Side-chain changes in a minibinder against an SMI1/KNR4 family protein

A loop tryptophan is the most distinctive residue of the binding site on the target, an SMI1/KNR4 family protein from Pasteurellaceae. An acidic stretch and a helix with nonpolar side chains follow it in the chain. All structures and binding effects described here are computed, not measured.

Target sequence: MRNTFKIYPNDKLPKQFKFPDYYLKLSRNLDDINKIEYFPWWFEDAEDDIDSYIKILKRLTGVDYLISFARNGDWAACFKITDFSGDPRVYVYDLGNKNNNYEYNDFNDWLQSEMKNIL

Starting binder, 91 residues: FNVSDDDILVTVQIYFKEEKDAEKAIEIVKKLSKEGKLKILSKALIPKLTEKGTVYIAIFNALVKDKREIYEEIEKALKKDFGQVLLSVIA

Computed backbone of the complex, before any changes:
Amino acid sequence: MRNTFKIYPNDKLPKQFKFPDYYLKLSRNLDDINKIEYFPWWFEDAEDDIDSYIKILKRLTGVDYLISFARNGDWAACFKITDFSGDPRVYVYDLGNKNNNYEYNDFNDWLQSEMKNIL
Amino acid sequence: FNVSDDDILVTVQIYFKEEKDAEKAIEIVKKLSKEGKLKILSKALIPKLTEKGTVYIAIFNALVKDKREIYEEIEKALKKDFGQVLLSVIA
Repeated sequence: MRNTFKIYPNDKLPKQFKFPDYYLKLSRNLDDINKIEYFPWWFEDAEDDIDSYIKILKRLTGVDYLISFARNGDWAACFKITDFSGDPRVYVYDLGNKNNNYEYNDFNDWLQSEMKNIL
Repeated sequence: FNVSDDDILVTVQIYFKEEKDAEKAIEIVKKLSKEGKLKILSKALIPKLTEKGTVYIAIFNALVKDKREIYEEIEKALKKDFGQVLLSVIA
């Protein structure tokens, strides 16, 4: 069973961008997520071509600088790489219909909300 | 693979009874990406509980030139090792 995932390479991101601490912890040990039955999101195993993904996400959402960190079917949960707060906001888009979108203040809020949706 | 404005984002899903087979399928599709047949942007290997037990899903989010052509390329590449597989390509 997969217990880790590859994050986007830091040398391809702005120096000031910082992934949330718990997201980084999960990338090294996904046990907390893997024990949840029917959790519908999967964390993406990143590839090196970040720019191509940003470009296609901009075409689909109208929003620049998005990197997708997790997917649920056509839904993508994204960070904006220009968010230098140290705990970036989460932007969630239906990639098939960008008018369906949500925001969360940070990663932990997104995760907590999505865990509640399966109950 | 040459990225262009005409590229399509697809989600590729391939279903297996065994985790090791999903792992092998990931390597096969990564080889197609190295050959320029698609541009993998991200991937995952997901266990899914069903009423007949756990299935393992190899998932790719990728840029492709043509949805039907990539379906056929992946199916052909997997047939050598697995025969018929349950394969989905969704734009």

In the starting model, the binder's second strand runs along the acidic stretch, with L41 and K43 forming backbone hydrogen bonds to target E47 and D45. Binder A44, I46 and I59 lie against target W42, while binder L9, L41 and L63 cover the target helix. Changes always refer to binder residues. Each design is built from and compared with the current lead, initially the starting binder.

1. Together, I40V, L41Y and K43E are likely to be highly detrimental to binding relative to the current lead. In the lead, these second-strand positions contact target E47, S52 and Y53, and binder K43 forms salt bridges with target D45 and E47. The variant cannot be placed reliably on the target. Glutamate may be repelled by the acidic stretch and tyrosine may crowd the helix, but their effects cannot be separated.

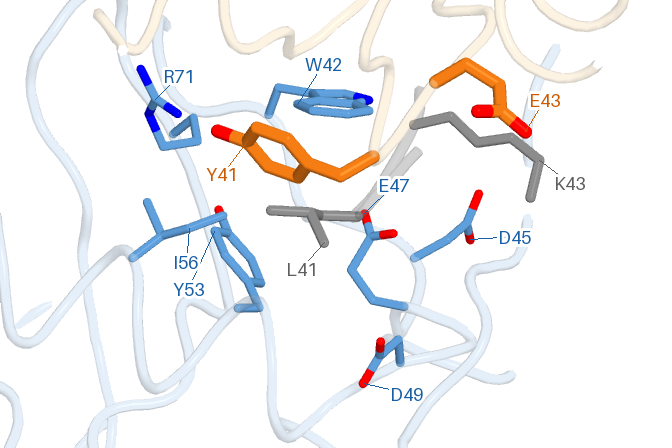
L41Y and K43E near target D45, E47 and Y53, with old side chains in gray, new ones in orange and target residues in blue. Throughout, dashed lines are the polar contacts of just the one model drawn; the description keeps to bonds found in a majority of the models.

2. With E19K, K43N and P47M, the complex is predicted to form about as readily as with the current lead, which is retained. Binder N43 gives up the salt bridges but hydrogen-bonds to target R2 and E47 and keeps the backbone bond to D45. Binder K19, in the first helix, and M47 both maintain contact with target M1. A neutral polar residue therefore seems tolerable at position 43, although the other changes could be compensating.

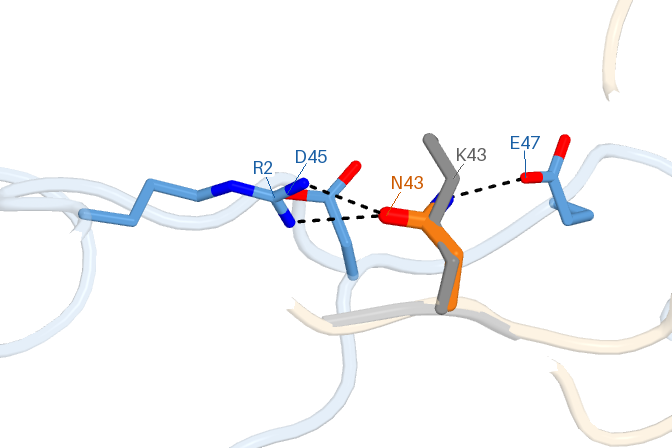
K43N beside target R2, D45 and E47.

3. The K43E, A44T and N61S variant is expected to perform far worse against the target than the current lead. In the lead, binder A44 rests on target W42, and N61, on the third strand, hydrogen-bonds to target E44 and R71. No dependable model of the new complex emerges. Charge repulsion at position 43 is again plausible, and serine may be too short to replace the asparagine.

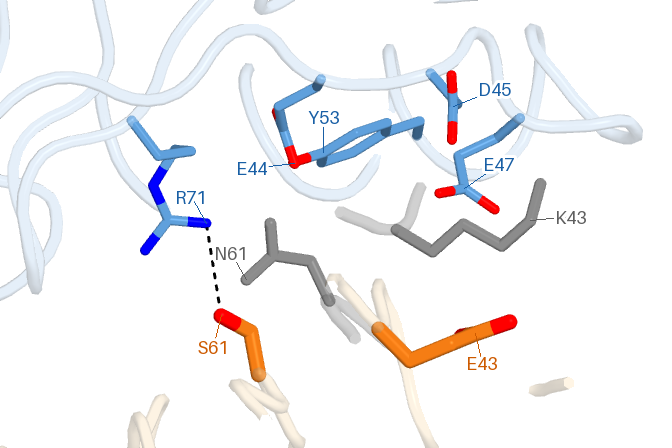
K43E and N61S with target E44, D45, E47, Y53 and R71.

4. For D7Y, K39Y and N61Y, predicted binding is far weaker than that of the current lead. The original residues supply a backbone hydrogen bond to target R59, a salt bridge to target D49 and hydrogen bonds to target E44 and R71, respectively. The variant's position is uncertain, so its contacts are unknown. Bulky aromatic rings may be poor substitutes at these polar sites.

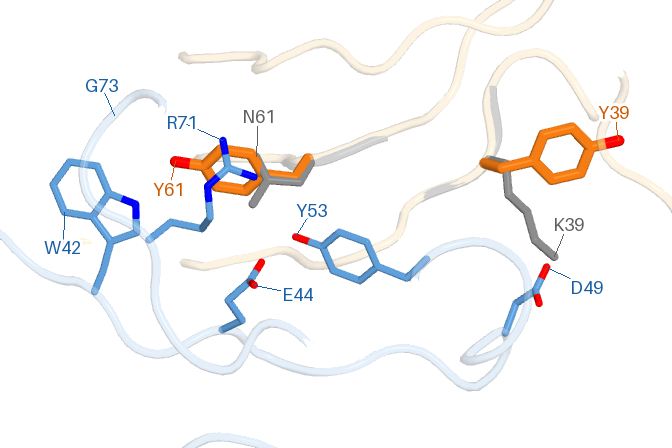
N61Y and K39Y, overlaid on the earlier design's pose, near target W42, E44, D49 and R71.

5. Relative to the current lead, L9K, L41R and L45F greatly weaken the modelled association. In the lead, binder L9 on the first strand lies against target I56 and L60, and binder L41 against target S52 and Y53, while binder L45 only grazes target R2. The variant has no reliable bound arrangement. Placing charges against a largely nonpolar helix face is a likely cause.

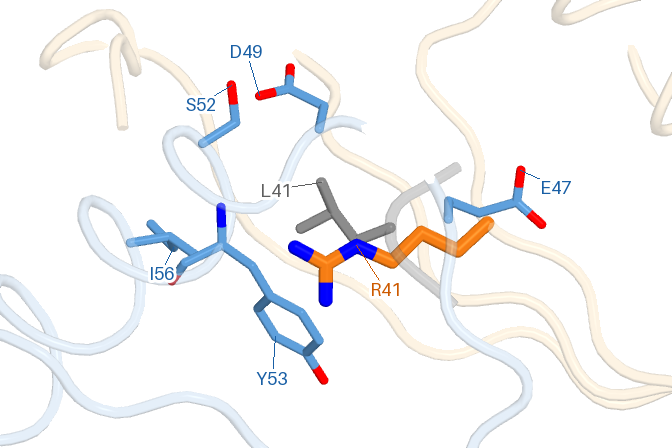
L41R, overlaid on the earlier design's pose, near target S52, Y53 and I56.

6. The computed consequence of A44G, P47I and L49E is a gain in complex formation over the current lead. Along the binder's second strand, G44 only brushes target W42, where alanine packed, and I47 takes over proline's contact with target M1. Binder E49 loses leucine's marginal contact with target E37 and Y38. Elsewhere, binder V3 and S4 engage the target helix, while the salt bridge from binder D5 to target K55 is among the contacts lost. Glycine and the removal of proline may let the strand settle differently, though no single change can be credited. This design becomes the current lead.

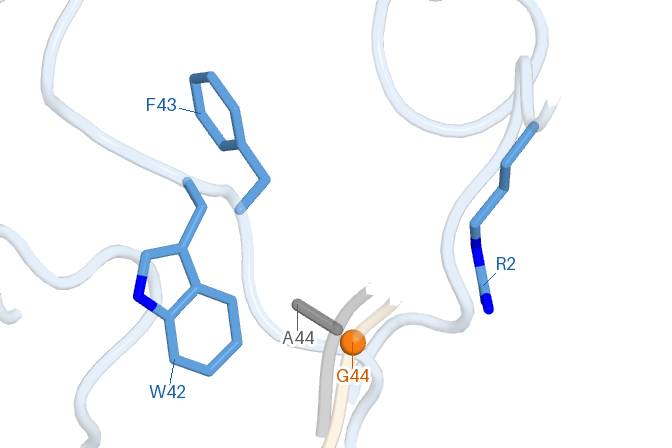
A44G beside target R2, W42 and F43.

7. The pair I47A and D66P is likely to be detrimental to binding compared with the current lead. Binder A47 still meets target M1, and loop position 66 has no lasting target contact in either form. Binder V3 and S4 lose their helix contacts, although others appear elsewhere. Alanine may cover the methionine less fully than isoleucine, or proline may strain the binder's loop.

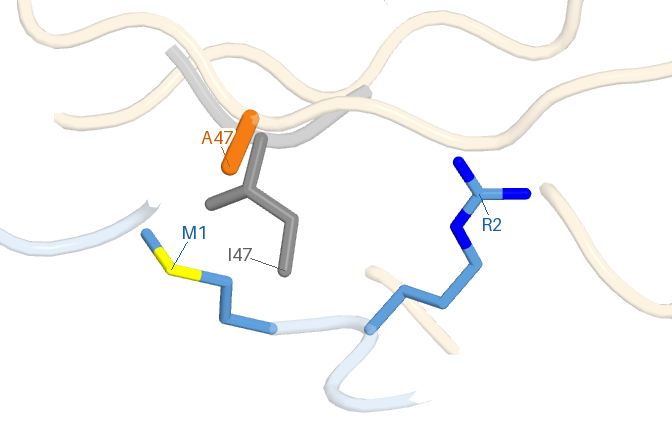
I47A beside target M1 and R2.

8. With G44A and N61A, the complex is predicted to form less readily than with the current lead. Binder A44 regains packing against target W42. Binder N61 in the lead both touches that ring and hydrogen-bonds to target E44 and R71, whereas A61 scarcely reaches the target. The salt bridge from binder K39 to target D49 also disappears. Loss of the amide, which can both donate and accept hydrogen bonds, plausibly contributes.

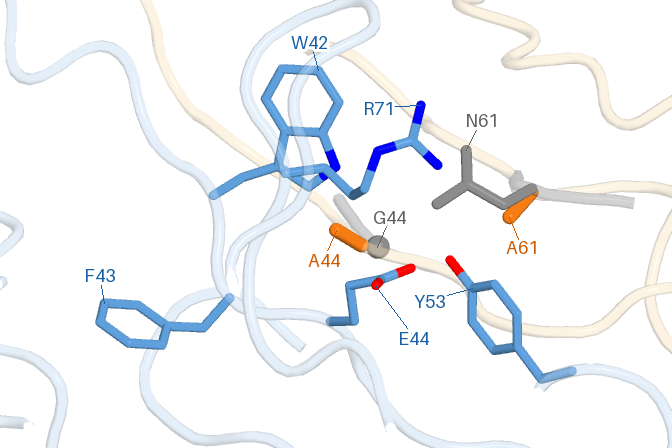
N61A and G44A with target W42, E44, Y53 and R71.

9. The E49P and N61A variant is expected to perform far worse than the current lead. Binder P49 makes glancing contact with target N34 and E37, where glutamate had no steady partner. Binder A61 again lacks the hydrogen bonds to target E44 and R71, and binder K39 again loses its salt bridge. The repetition points to a need for N61, but the contacts do not explain the larger penalty here.

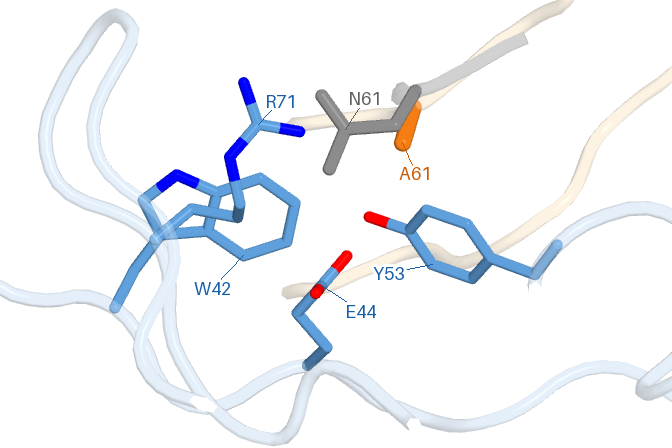
N61A among target W42, E44, Y53 and R71.

10. For G44A, E49P and A91Q, computed binding is weaker than that of the current lead. Binder A44 packs against target W42, but binder N61 loses its contact with that ring, and binder I40 its contact with target E47. Position 49 makes no steady contact, and terminal residue 91 only skims target D74 before and after. The added methyl group at position 44 may shift neighbouring contacts unfavorably.

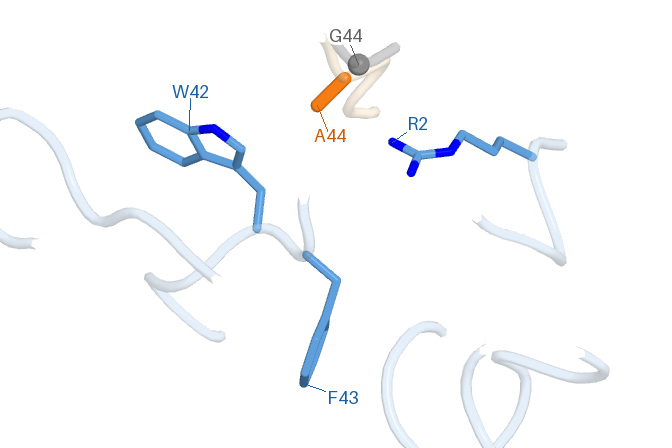
G44A beside target R2, W42 and F43.

11. Relative to the current lead, V12I and E49P strengthen the predicted association. Neither position, on the first and second strands respectively, holds a steady target contact before or after. Binder L9 gains packing on target I56 and binder K39 on target D49, while binder V3 and S4 release the helix. The benefit is presumably indirect, perhaps through the shape of the binder's sheet. E49P also occurs in designs 9 and 10 and cannot be credited alone. Both changes are carried forward in the new current lead.

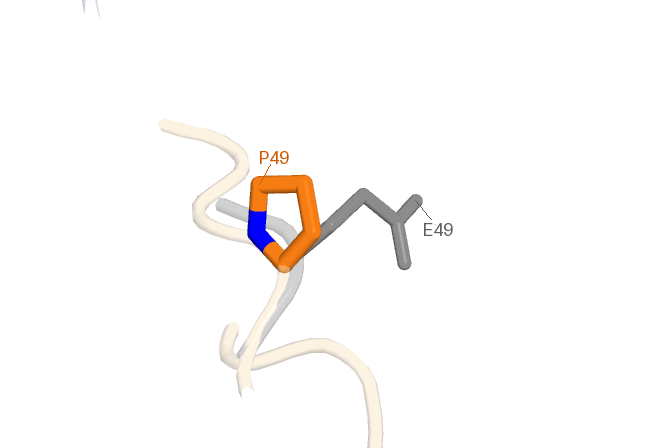
E49P, with no target residue close enough to be drawn.

12. The modelled consequence of G44A, D66P and A91Q is a loss in complex formation relative to the current lead. Binder A44 presses on target W42, which glycine only brushes, and binder N61 again leaves the ring. Binder P66 has no steady partner, and Q91 lightly touches target L60, L95 and G96. New contacts, including a salt bridge from binder D5 to target K55, apparently do not compensate.

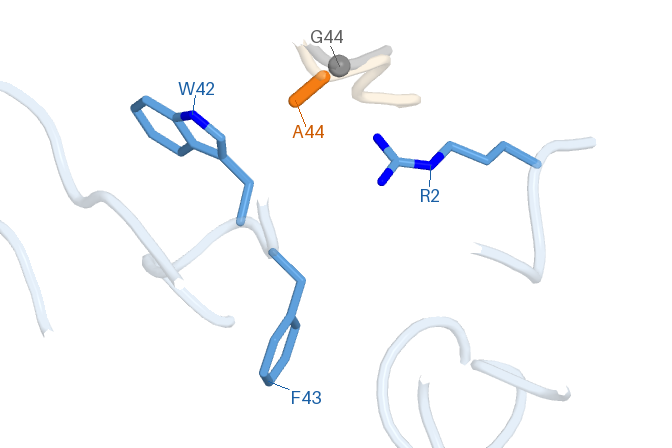
G44A with target R2, W42 and F43.

13. Together, Q13E and G44A are likely to be detrimental to binding compared with the current lead. Position 13, on the first strand, has no persistent target contact with either side chain. Binder A44 replaces glycine's faint contact with target R2 and W42 by packing on W42, and nothing else shifts. The contacts do not explain the loss, although G44A is a recurring suspect.

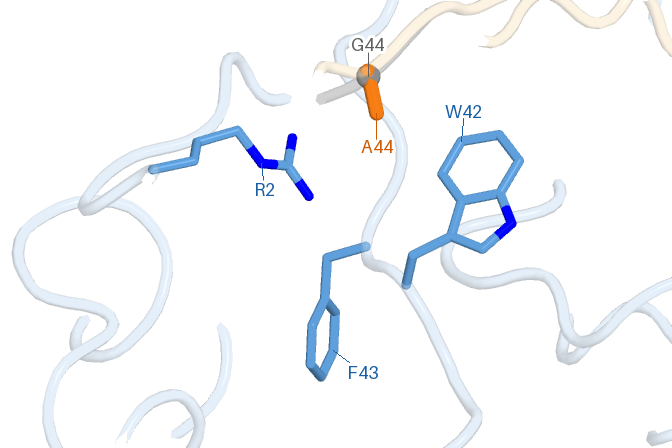
G44A next to target R2, W42 and F43.

14. With L9W and I47V, the complex is expected to form far less readily than with the current lead. Binder W9 keeps leucine's contact with target L60 but leaves I56 for R71 and L95. Binder D5 and D7 lose their backbone hydrogen bonds to target R59, though D5 gains a salt bridge to it. Because binder V47 still contacts target M1, the large indole disturbing the fit at the helix is the likelier cause.

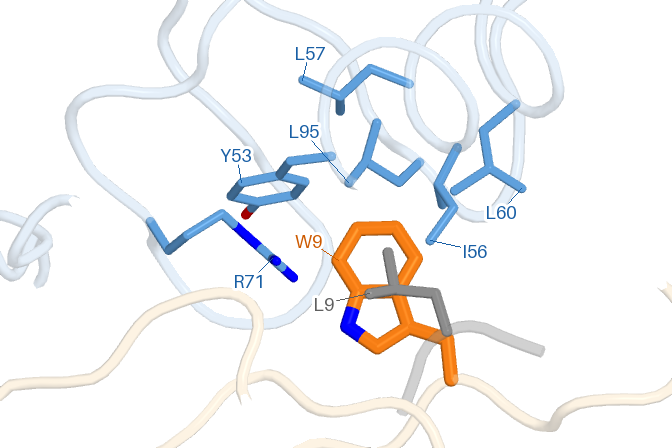
L9W among target Y53, I56, L60, R71 and L95.

15. The G44A and D66P variant is predicted to perform worse than the current lead. Binder A44 again gains packing on target W42 as binder N61 loses it, and position 66 remains without a steady contact. Binder L9 also separates from target I56 and L60. These shifts suggest that closer contact at position 44 can cost contacts elsewhere, though the proline may contribute.

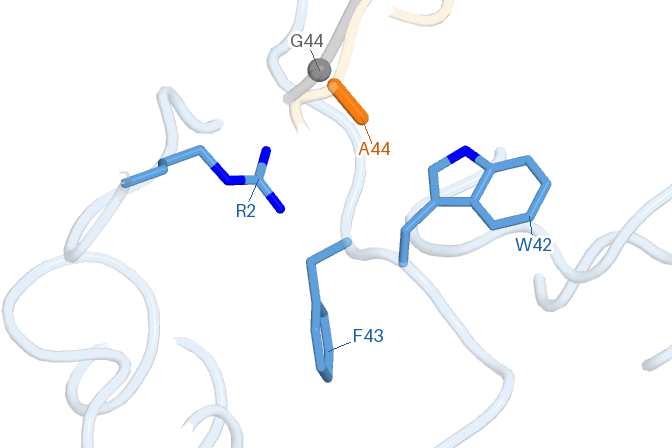
G44A and the neighbouring target residues R2, W42 and F43.

16. For I40N and N61K, modelled binding is far weaker than that of the current lead. In the lead, binder I40 rests against target E47, and binder N61 links target W42, E44 and R71. No trustworthy placement is found for the variant. Lysine is longer than asparagine, cannot accept a hydrogen bond and may be repelled by the arginine, while I40N removes a nonpolar residue well suited to a strand.

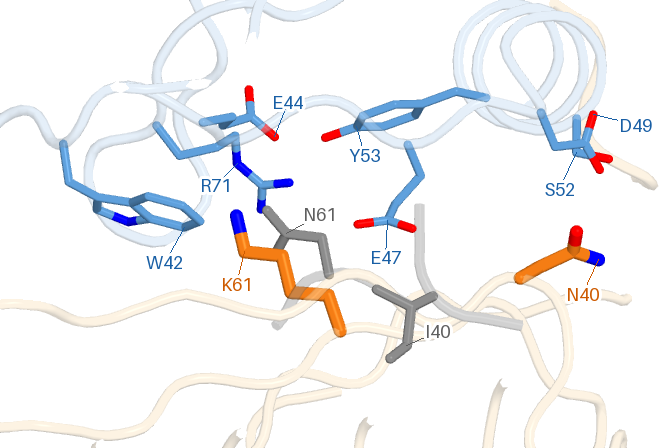
N61K and I40N, overlaid on the earlier design's pose, near target W42, E44, E47 and R71.

17. Relative to the current lead, D5S and K43Y greatly weaken the computed association. Binder S5 keeps the loop's backbone hydrogen bond to target R59. Binder Y43 keeps the backbone bond to target D45 but trades the salt bridge with target E47 for packing on both acids, and binder L9 loses target I56. An aromatic ring seems a poor match for these carboxylates, lacking the polar side-chain contacts that lysine or asparagine makes.

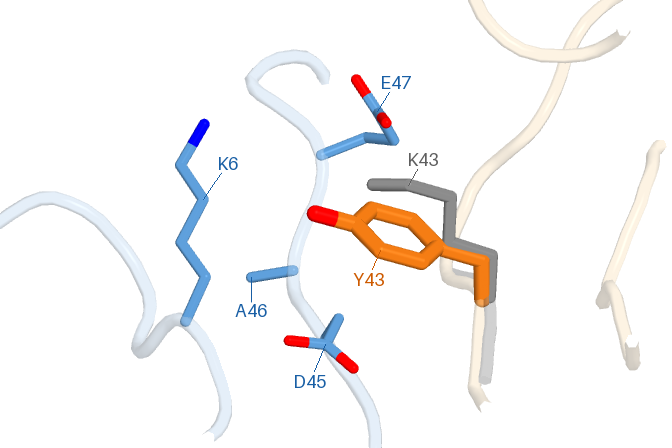
K43Y with target K6, D45, A46 and E47.

18. The predicted consequence of I46Y and I47Y is a large loss in complex formation relative to the current lead. The tyrosines retain the isoleucines' contacts with target W42 and M1 and add hydrogen bonds to the backbone of target F39 and N34. The contacts alone therefore do not account for the result. The larger rings may fit less comfortably than compact, branched side chains.

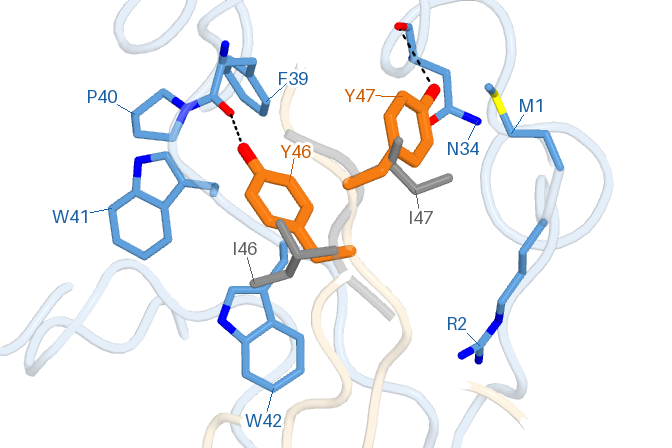
I46Y and I47Y near target M1, N34, F39 and W42.

Design 11 is the best overall. It differs from the start by V12I, A44G, P47I and L49P, has a confidently modelled interface, and is predicted to bind far better than the starting binder.

Final sequence: FNVSDDDILVTIQIYFKEEKDAEKAIEIVKKLSKEGKLKILSKGLIIKPTEKGTVYIAIFNALVKDKREIYEEIEKALKKDFGQVLLSVIA

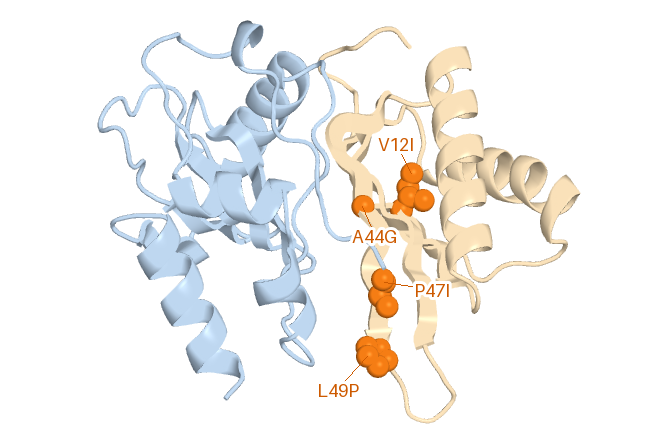
The whole final complex, with the target in pale blue, the binder in pale orange and side chains that differ from the start as orange spheres.

Against this target, the predictions favor a binder strand that pairs with the acidic loop and offers it complementary side chains. Binder K39 and K43 form salt bridges with target D49 and E47, binder S42 hydrogen-bonds to target E44, and the amide of binder N61 bridges target E44 and R71. Aliphatic residues suit the surrounding surfaces: binder L9, L41 and L63 on the target helix, binder I40 on target E47, binder I46 and I59 on target W42, and binder I47 on target M1. The backbone of binder D5 and D7 holds target R59. Glycine appears preferable at binder position 44, since every design restoring alanine fares worse, and I12 with P49 seems to help indirectly.

The predictions disfavor glutamate or tyrosine at binder position 43, charged or aromatic replacements for L9 and L41, tyrosines at 39, 46 and 47, and every tested substitute for N61. Because all changes occur in combination, these preferences are inferences, and added contacts alone do not imply stronger predicted binding.